# Side-chain edits to a minibinder against an archaeal DUF1937 family protein

The site on this target, a DUF1937 family protein from an archaeon, posed a problem of mixed chemistry. Its helices and loops presented phenylalanine, methionine and aliphatic side chains alongside acidic and basic ones. A binder had to cover nonpolar surface while leaving the nearby polar groups either in water or paired with a suitable partner.

Target sequence: MTTYADKLITEDILDRMEKKWPTIAGQSKSKKSKSKIEYLAIPYMHENKFIMEFRAMVSDVISADLMKQGRLIYAPISACHHIAVKYGLPRDWEFWAAMDEEFIKACGKVLVITLKGWKESTGVTAEIKLAKKYGIPIEYIDPEPYIKL

Starting minibinder, 64 residues: MISERLLFLILFIIFVYERFKRLYGTINEQDKKNFIEFAEEFLEAHGNSDKKEAIKFIRKIIER

In silico complex, binder last:
């Protein structure tokens, strides 16, 4: 019987988060402006799986920091990396492109994380091209402060 | 004495290893080779002069 105990633990965690993060919850209620969601583009695909894991971790860390500042972040790598590994999905741009294009069309800004390899990344290159196609502004973020702490 | 900066880089590398183990479930010998390769490239790219000593320490941790 794990359901009841899991429910109590989950409710306690959510209550503590609400007490620590009330401003973030309030900010999500803006309804009439253009989208404020910012799409986080980071190089991901690599032959060395540990480099992919590192890149996913950097996506998480940067997303968390931006979210703490009250920014509204969608990071496709953070959202999908574990799904792709656990359920055997392809990890290349070609497989994810249709979904990611829809998010880029809907977002208000694309954040390009200039992590080593970003210029050679098929995914990042495509995401920049899509942002330009749809007139979505691009901001470049240096990941080094998050790695050199 | 390992600098605070080098210690952080080593811990970051070890955290990547632990994330991998948790997600993939197992670490085979090829995975260990790929991890050391990652660790070497990470230390080279992120600016430390004691790469060899850091790698020796990391090898001991993953081989235990």
């Amino acid at each position: 019987m794990t359901t009841y105990a899991d429910k109590l633990i989950t409710e306690d965690i959510l209550d503590r988060m609400e007490k620590k993060w009330p401003t973030i919850a309030g900010q999500s209620k803006s309804k009439k402006s253009k989208s404020k969601i910012e799409y986080l583009a980071i190089p991901y695909m690599h032959e060395n799986k540990f480099i992919m894991e590192f890149r996913a971790m950097v996506s998480d860390v940067i997303s968390a920091d931006l979210m703490k500042q009250g920014r509204l972040i969608y990071a496709p790598i953070s959202a999908c990396h574990h799904i792709a590994v656990k359920y055997g999905l392809p990890r290349d741009w070609e497989f994810w492109a249709a979904m990611d294009e829809e998010f880029i069309k809907a977002c208000g800004k694309v954040l390009v994380i200039t992590l080593k390899g970003w210029k050679e990344s098929t995914g990042v290159t495509a995401e920049i091209k899509l942002a330009k196609k749809y007139g979505i502004p691009i901001e470049y973020i240096d990941p080094e402060p998050y790695i050199k702490l | 004495m390992i600098s605070e900066r080098l210690l952080f880089l080593i811990l970051f590398i070890i955290f990547v290893y632990e994330r991998f183990k948790r997600l993939y479930g197992t670490i085979n010998e090829q995975d260990k080779k790929n991890f050391i390769e990652f660790a070497e490239e990470f230390l080279e790219a992120h600016g430390n002069s004691d790469k060899k000593e850091a790698i020796k320490f990391i090898r001991k941790i993953i081989e235990r």

All structures and binding outcomes described here were computed, and none was measured by experiment.

In the starting model, the binder's first two helices faced the site. From helix 1, F12 and V16 lay against target F54 and M57, F20 met target K49 and F50, and R19 formed salt bridges with target E53 and D60. Binder L23 and Y24 reached the region around target V85. From helix 2, D31, N34, F35 and F38 gathered around target F50. Each design was made from, and compared with, the best design up to that point, called the parent.

## Design 1: F15V+F20L+R22L+D31S

The combination F15V+F20L+R22L+D31S was predicted to weaken binding greatly. In the parent, binder F15 rested on target M57, F20 on target K49 and F50, and D31 on target F50, while binder R22 only grazed target K86. The edited binder could not be placed reliably, so its contacts were unknown. Replacing two aromatic rings with smaller aliphatic groups plausibly left the nonpolar surface poorly covered, although no single edit could be blamed.

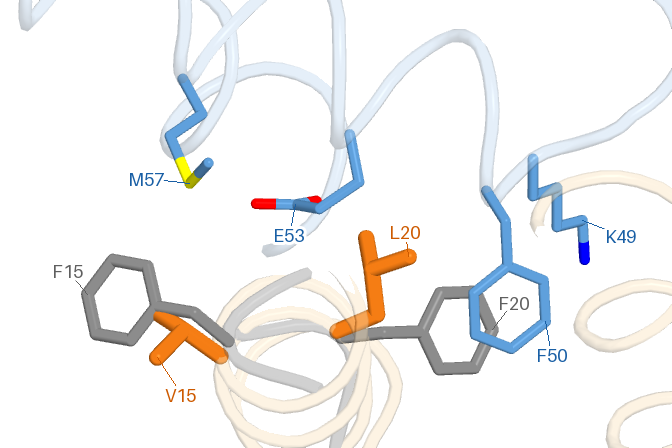
Binder edits F20L and F15V near target K49, F50, E53 and M57, with old side chains in gray, new ones in orange and target residues in blue. Here and below, any dashes link polar atoms that lie close in one sampled model; the discussion ignores those that don't recur across predictions.

## Design 2: L23V+Y24A

With L23V+Y24A, computed binding went down. On helix 1, L23 had contacted target H81, H82, V85 and K86, and the shorter valine reached only V85 and K86. Binder Y24 had lain against target K49 and V85 and hydrogen-bonded to target R91, whereas alanine scarcely reached V85. Elsewhere, binder F20 gained contact with target E53, and binder D31 paired with target K49. These gains apparently did not make up for trimming both side chains.

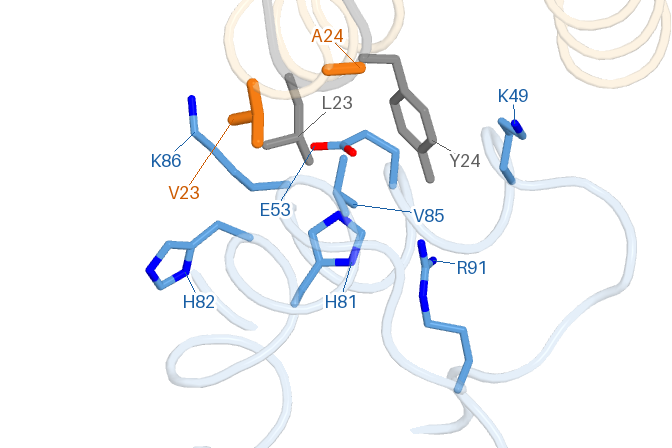
Binder edits L23V and Y24A with target K49, E53, H81, H82, V85, K86 and R91.

## Design 3: Y24N+F35A

The Y24N+F35A design was predicted to bind far more weakly. Asparagine at binder position 24 made only marginal contact with target V85 and lost the tyrosine's interactions with target K49 and R91, probably because it was too short to reach them. On helix 2, A35 still touched target F50, but with a methyl group in place of a ring. Either loss of aromatic surface could have contributed.

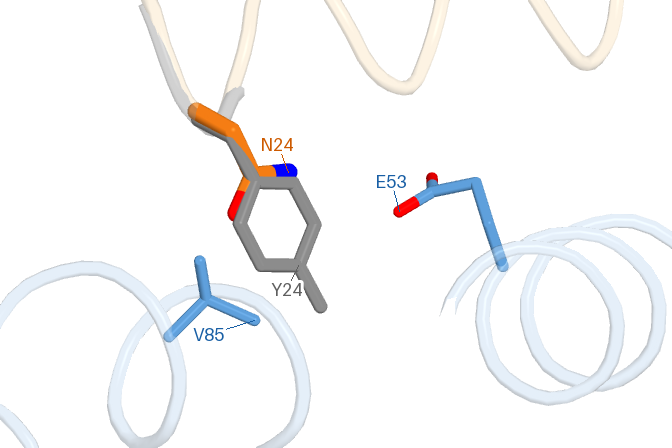
Binder edit Y24N beside target E53 and V85.

## Design 4: F20D+A45G

Computed binding fell sharply with F20D+A45G, and no dependable model of the complex emerged. Binder F20 had covered target K49 and F50, while binder A45 had no consistent partner. Aspartate put a charge, which is costly to remove from water, where a nonpolar ring had been. This seemed the likelier cause, though glycine may also have loosened helix 2.

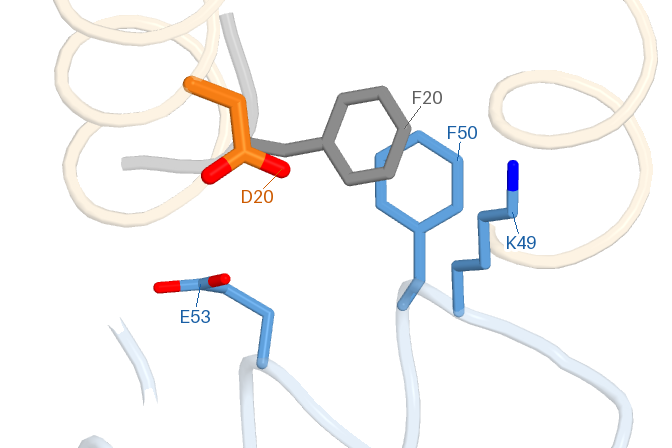
Binder edit F20D with target K49, F50 and E53.

## Design 5: F42Y

The single edit F42Y left computed binding essentially unchanged, and the parent was retained. On helix 2, F42 had contacted target F54 and I147. Tyrosine stayed against F54 and exchanged the I147 packing for a hydrogen bond to that residue's backbone, while binder H46 gained contact with target K148. The position appeared to accept a hydroxyl because a partner was within reach, but the exchange brought no clear benefit.

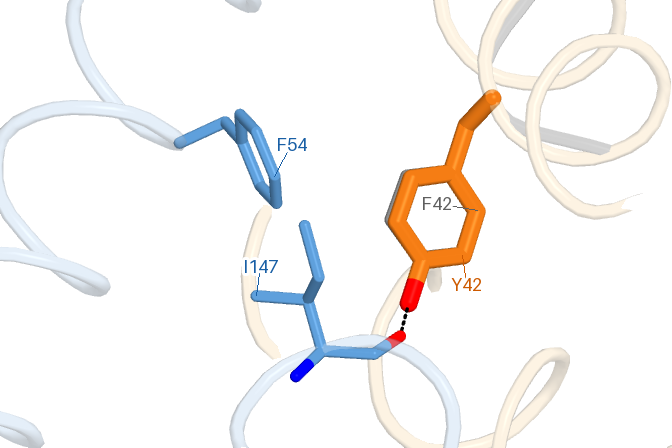
Binder edit F42Y next to target F54 and I147.

## Design 6: F12Y+L23F

Together, F12Y+L23F were predicted to destabilize the complex severely. In the parent, binder F12 sat on target F54 and M57, and binder L23 fitted against target H81, H82, V85 and K86. No trustworthy bound arrangement was found after these helix 1 edits. A hydroxyl on a nonpolar patch or a ring too bulky for the leucine's space could each have been responsible.

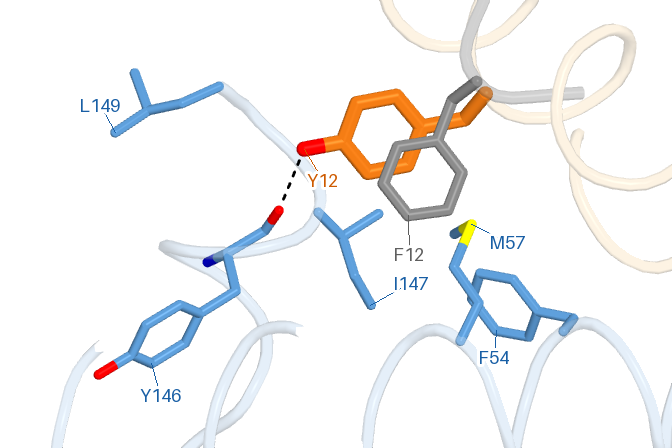
Binder edit F12Y with target F54, M57, Y146, I147 and L149.

## Design 7: R5A+F12Y+R19N+N34T

The design carrying R5A+F12Y+R19N+N34T was predicted to bind more weakly. Binder N19 still touched target E53 and M57, but the neutral amide could not keep arginine's salt bridges to target E53 and D60. Binder Y12 retained target F54 and M57 and added I147, showing that tyrosine could be accommodated in a model. Binder T34 kept the backbone hydrogen bond to target N48 and lay against target N48 and F50, and R5A removed only a glancing contact with target L149.

Elsewhere, target F50 lost binder Y17 and gained binder I27, and binder D31 paired with target K49. The missing salt bridges at position 19 offered the simplest explanation for the decline, though that edit was not isolated.

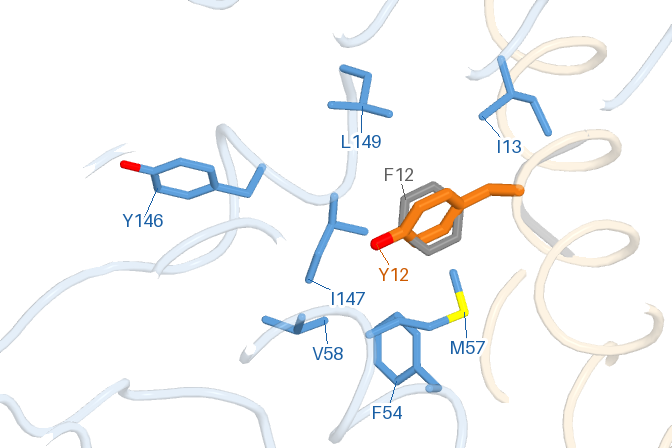
Binder edit F12Y among target I13, F54, M57, V58, Y146, I147 and L149.

## Design 8: F20E

On its own, F20E sent computed binding steeply down. The binder's ring had lain against target K49 and F50, and with glutamate there the binder had no well-defined position on the target. Although a lysine neighbor might seem to invite an acid, much of its side chain is hydrocarbon, and the adjacent phenylalanine offers a carboxylate little. This isolated edit suggested that position 20 needed nonpolar bulk, consistent with the earlier designs containing aspartate or the smaller leucine.

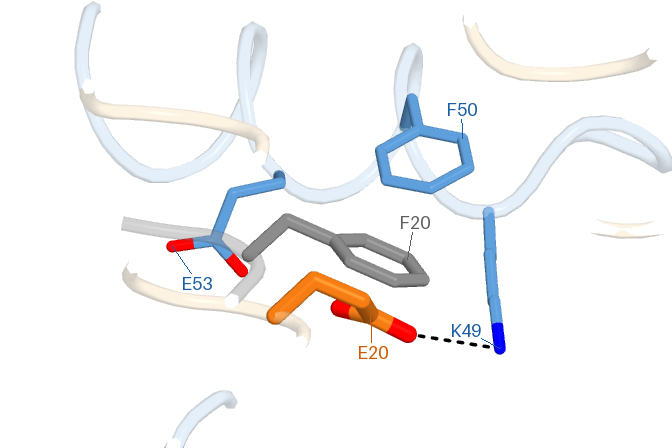
Binder edit F20E beside target K49, F50 and E53.

## Design 9: R19N+F38Y

A large drop in computed binding followed R19N+F38Y, and the new contacts could not be assigned with confidence. The edits removed the charge that paired with target E53 and D60, and added a hydroxyl to a helix 2 ring lying on target F50 and F54. Because design 7 had kept a defined interface despite R19N, burial of the Y38 hydroxyl may have imposed a further cost. The differing backgrounds left that inference tentative.

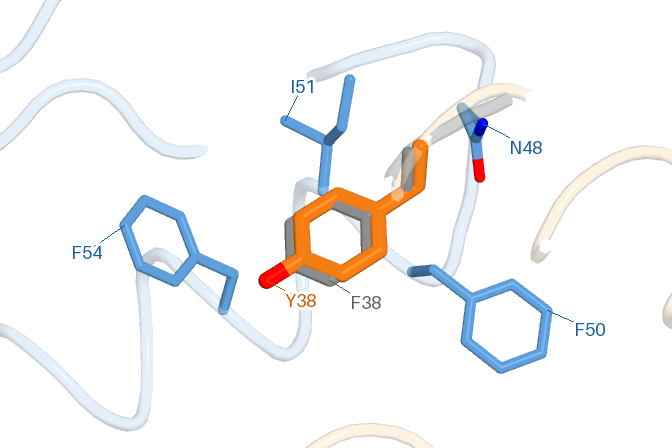
Binder edit F38Y with target N48, F50, I51 and F54.

## Design 10: F12Y+I27L

The pair F12Y+I27L was predicted to weaken binding markedly, leaving no credible bound structure. Binder F12 had covered target F54 and M57, whereas I27, in the loop after helix 1, had no lasting target contact. Every design containing F12Y fared worse than its parent, which suggested that the hydroxyl suited this nonpolar patch poorly. The edit was never made alone, however, and I27L might have altered the loop.

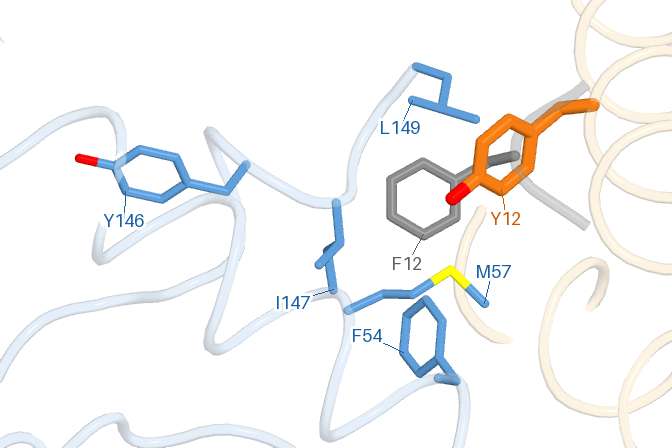
Binder edit F12Y near target F54, M57, Y146, I147 and L149.

## Design 11: R19A+D31V

With R19A+D31V, the binder was predicted to bind much more weakly. Its placement was too uncertain to show new contacts. Alanine lacked both the charge that binder R19 offered target E53 and D60 and the long chain that it laid against target M57. Valine replaced a helix 2 residue bordering target F50 and is itself a relatively poor helix former. The result again pointed to a role for R19, without separating the two edits.

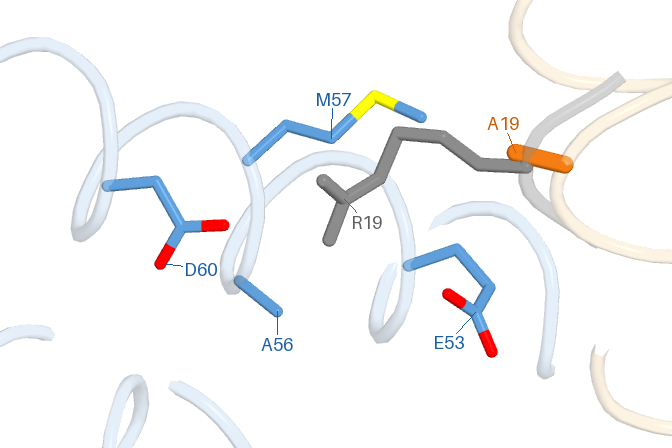
Binder edit R19A with target E53, A56, M57 and D60.

## Design 12: A45D

The single edit A45D was predicted to strengthen binding, and this design became the parent. Alanine at this helix 2 position had made no persistent contact, but aspartate lay against target K116 and formed a salt bridge with it. Binder F12 also gained contact with target I147. The benefit probably came from extending the interface to a loop lysine without giving up existing packing.

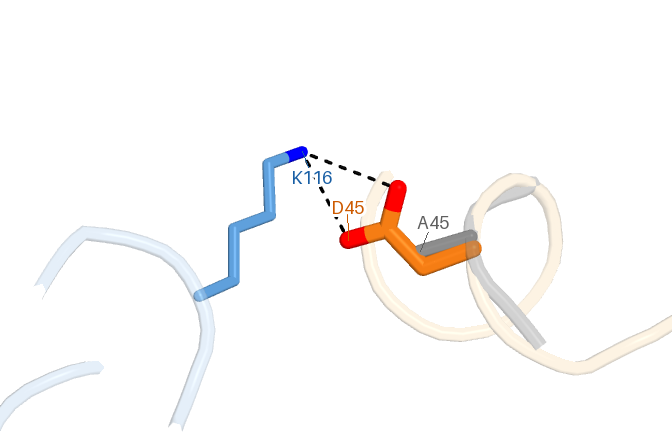
Binder edit A45D and target K116.

## Design 13: F8R+N34Q

Computed binding went up with F8R+N34Q, and both edits were carried forward alongside A45D. On helix 1, F8 had rested on target L149, and arginine instead hydrogen-bonded to that residue's backbone. On helix 2, Q34 preserved the backbone hydrogen bond to target N48 and the contact with target F50. It added packing against target N48 and hydrogen bonds to the backbone of target E47 and K49. Binder D31 also formed a salt bridge with target K49. Glutamine's extra methylene plausibly brought its amide within reach of the target backbone, but the gain could be credited only to the pair.

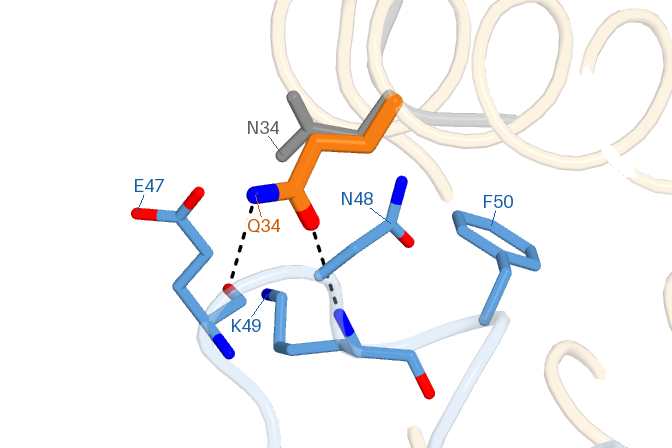
Binder edit N34Q with target E47, N48, K49 and F50.

## Design 14: R5E+F15K+F35L+D45F

The edits R5E+F15K+F35L+D45F made no appreciable difference to computed binding and were not retained. Binder R5 had been close to the like charge of target K148, and E5 made no regular contact. Binder K15 and L35 maintained the contacts with target M57 and F50, respectively, suggesting that aliphatic carbon could stand in for those rings. Binder F45 still touched target K116 but lost the salt bridge. Relief of repulsion may have offset that loss, or each effect may have been small.

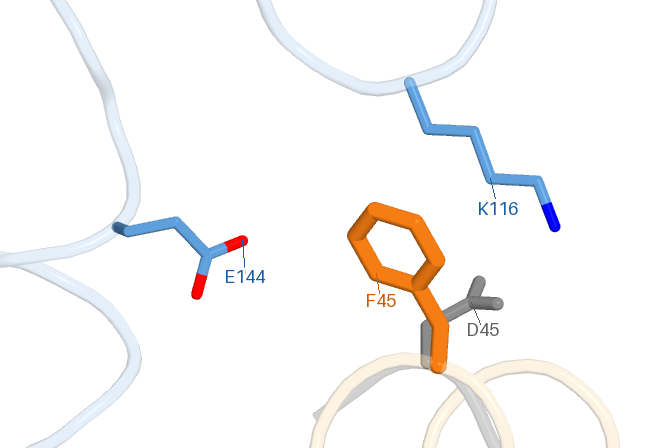
Binder edit D45F near target K116 and E144.

## Design 15: R8F+Y24F

Introducing R8F+Y24F was predicted to destabilize the complex substantially. The restored binder F8 lost arginine's hydrogen bond to target L149 and found no stable contact. Binder F24 remained against target V85 but no longer touched target K49 and, lacking a hydroxyl, could not hydrogen-bond to target R91. All designs that replaced Y24 had lost this bond and fared worse, supporting a role for it, although each carried a second edit.

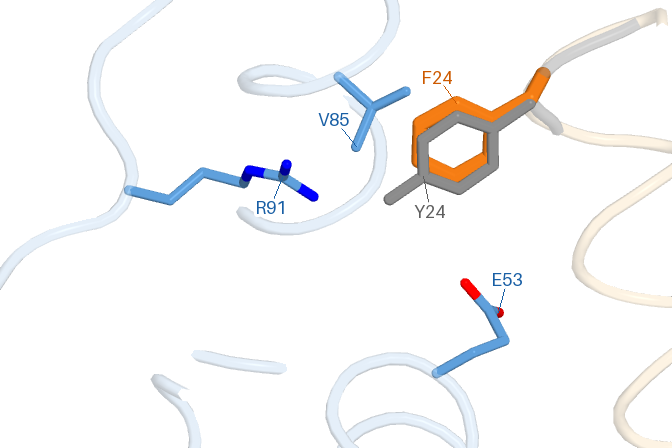
Binder edit Y24F with target E53, V85 and R91.

## Design 16: F12I+T26S+N48V+K60E

The F12I+T26S+N48V+K60E design was predicted to bind more tightly and replaced the parent. Binder F12 had contacted target F54, M57 and I147, whereas isoleucine lay against target L149, and binder V16 lost its contact with target M57. Binder loop positions 26 and 48 and helix 3 position 60 had no sustained target contact before or after. The contacts did not explain the improvement, which may have involved the binder's own fold.

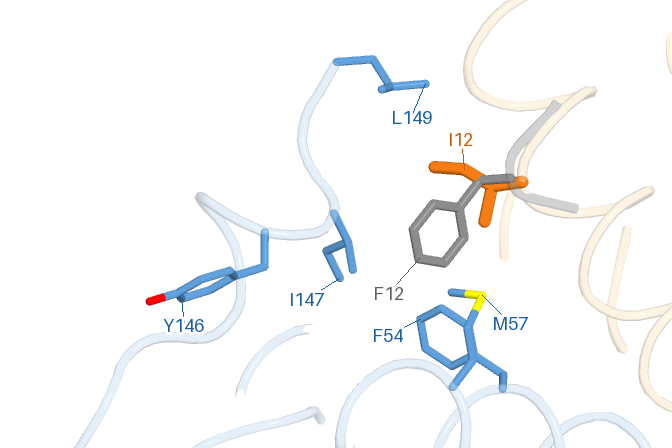
Binder edit F12I with target F54, M57, Y146, I147 and L149.

## The final design and what the predictions favored

Design 16 was the best overall. It carried F8R+F12I+T26S+N34Q+A45D+N48V+K60E, had a confidently modelled interface, and was predicted to bind far more tightly than the starting minibinder.

Final sequence: MISERLLRLILIIIFVYERFKRLYGSINEQDKKQFIEFAEEFLEDHGVSDKKEAIKFIREIIER

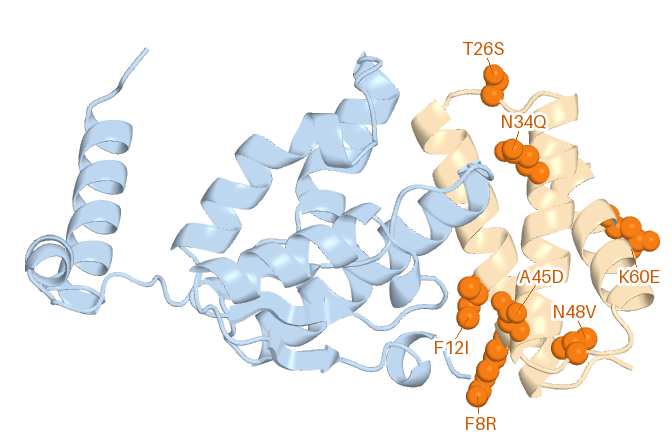
The whole final complex, with the target in pale blue, the binder in pale orange and side chains that differ from the start as orange spheres.

The predictions favored a nonpolar center over target F50 and F54, supplied by binder V16, F20, F35, F38 and F42. The evidence was most direct for F20, while leucine at 35 and tyrosine at 42 appeared tolerable. Beside this center, designs with combined edits supported keeping arginine at 19 for target E53 and D60, leucine at 23 for target H81, H82, V85 and K86, and tyrosine at 24 for target K49, V85 and R91.

At the margins, the favored residues were aspartate at 45 for target K116 and, as a pair, glutamine at 34 for the backbone of target E47 and K49 and arginine at 8 beside target L149. Binder D31 and E41 made further salt bridges in the final model, to target K49 and K116, respectively. Position 12 accommodated phenylalanine or isoleucine.

The predictions argued most clearly against an acid at binder position 20. With less certainty, they also disfavored shortening residues 19, 20, 23 or 24, enlarging residue 23, removing the Y24 hydroxyl, and adding a hydroxyl at 12 or 38, where the binder faced nonpolar surface.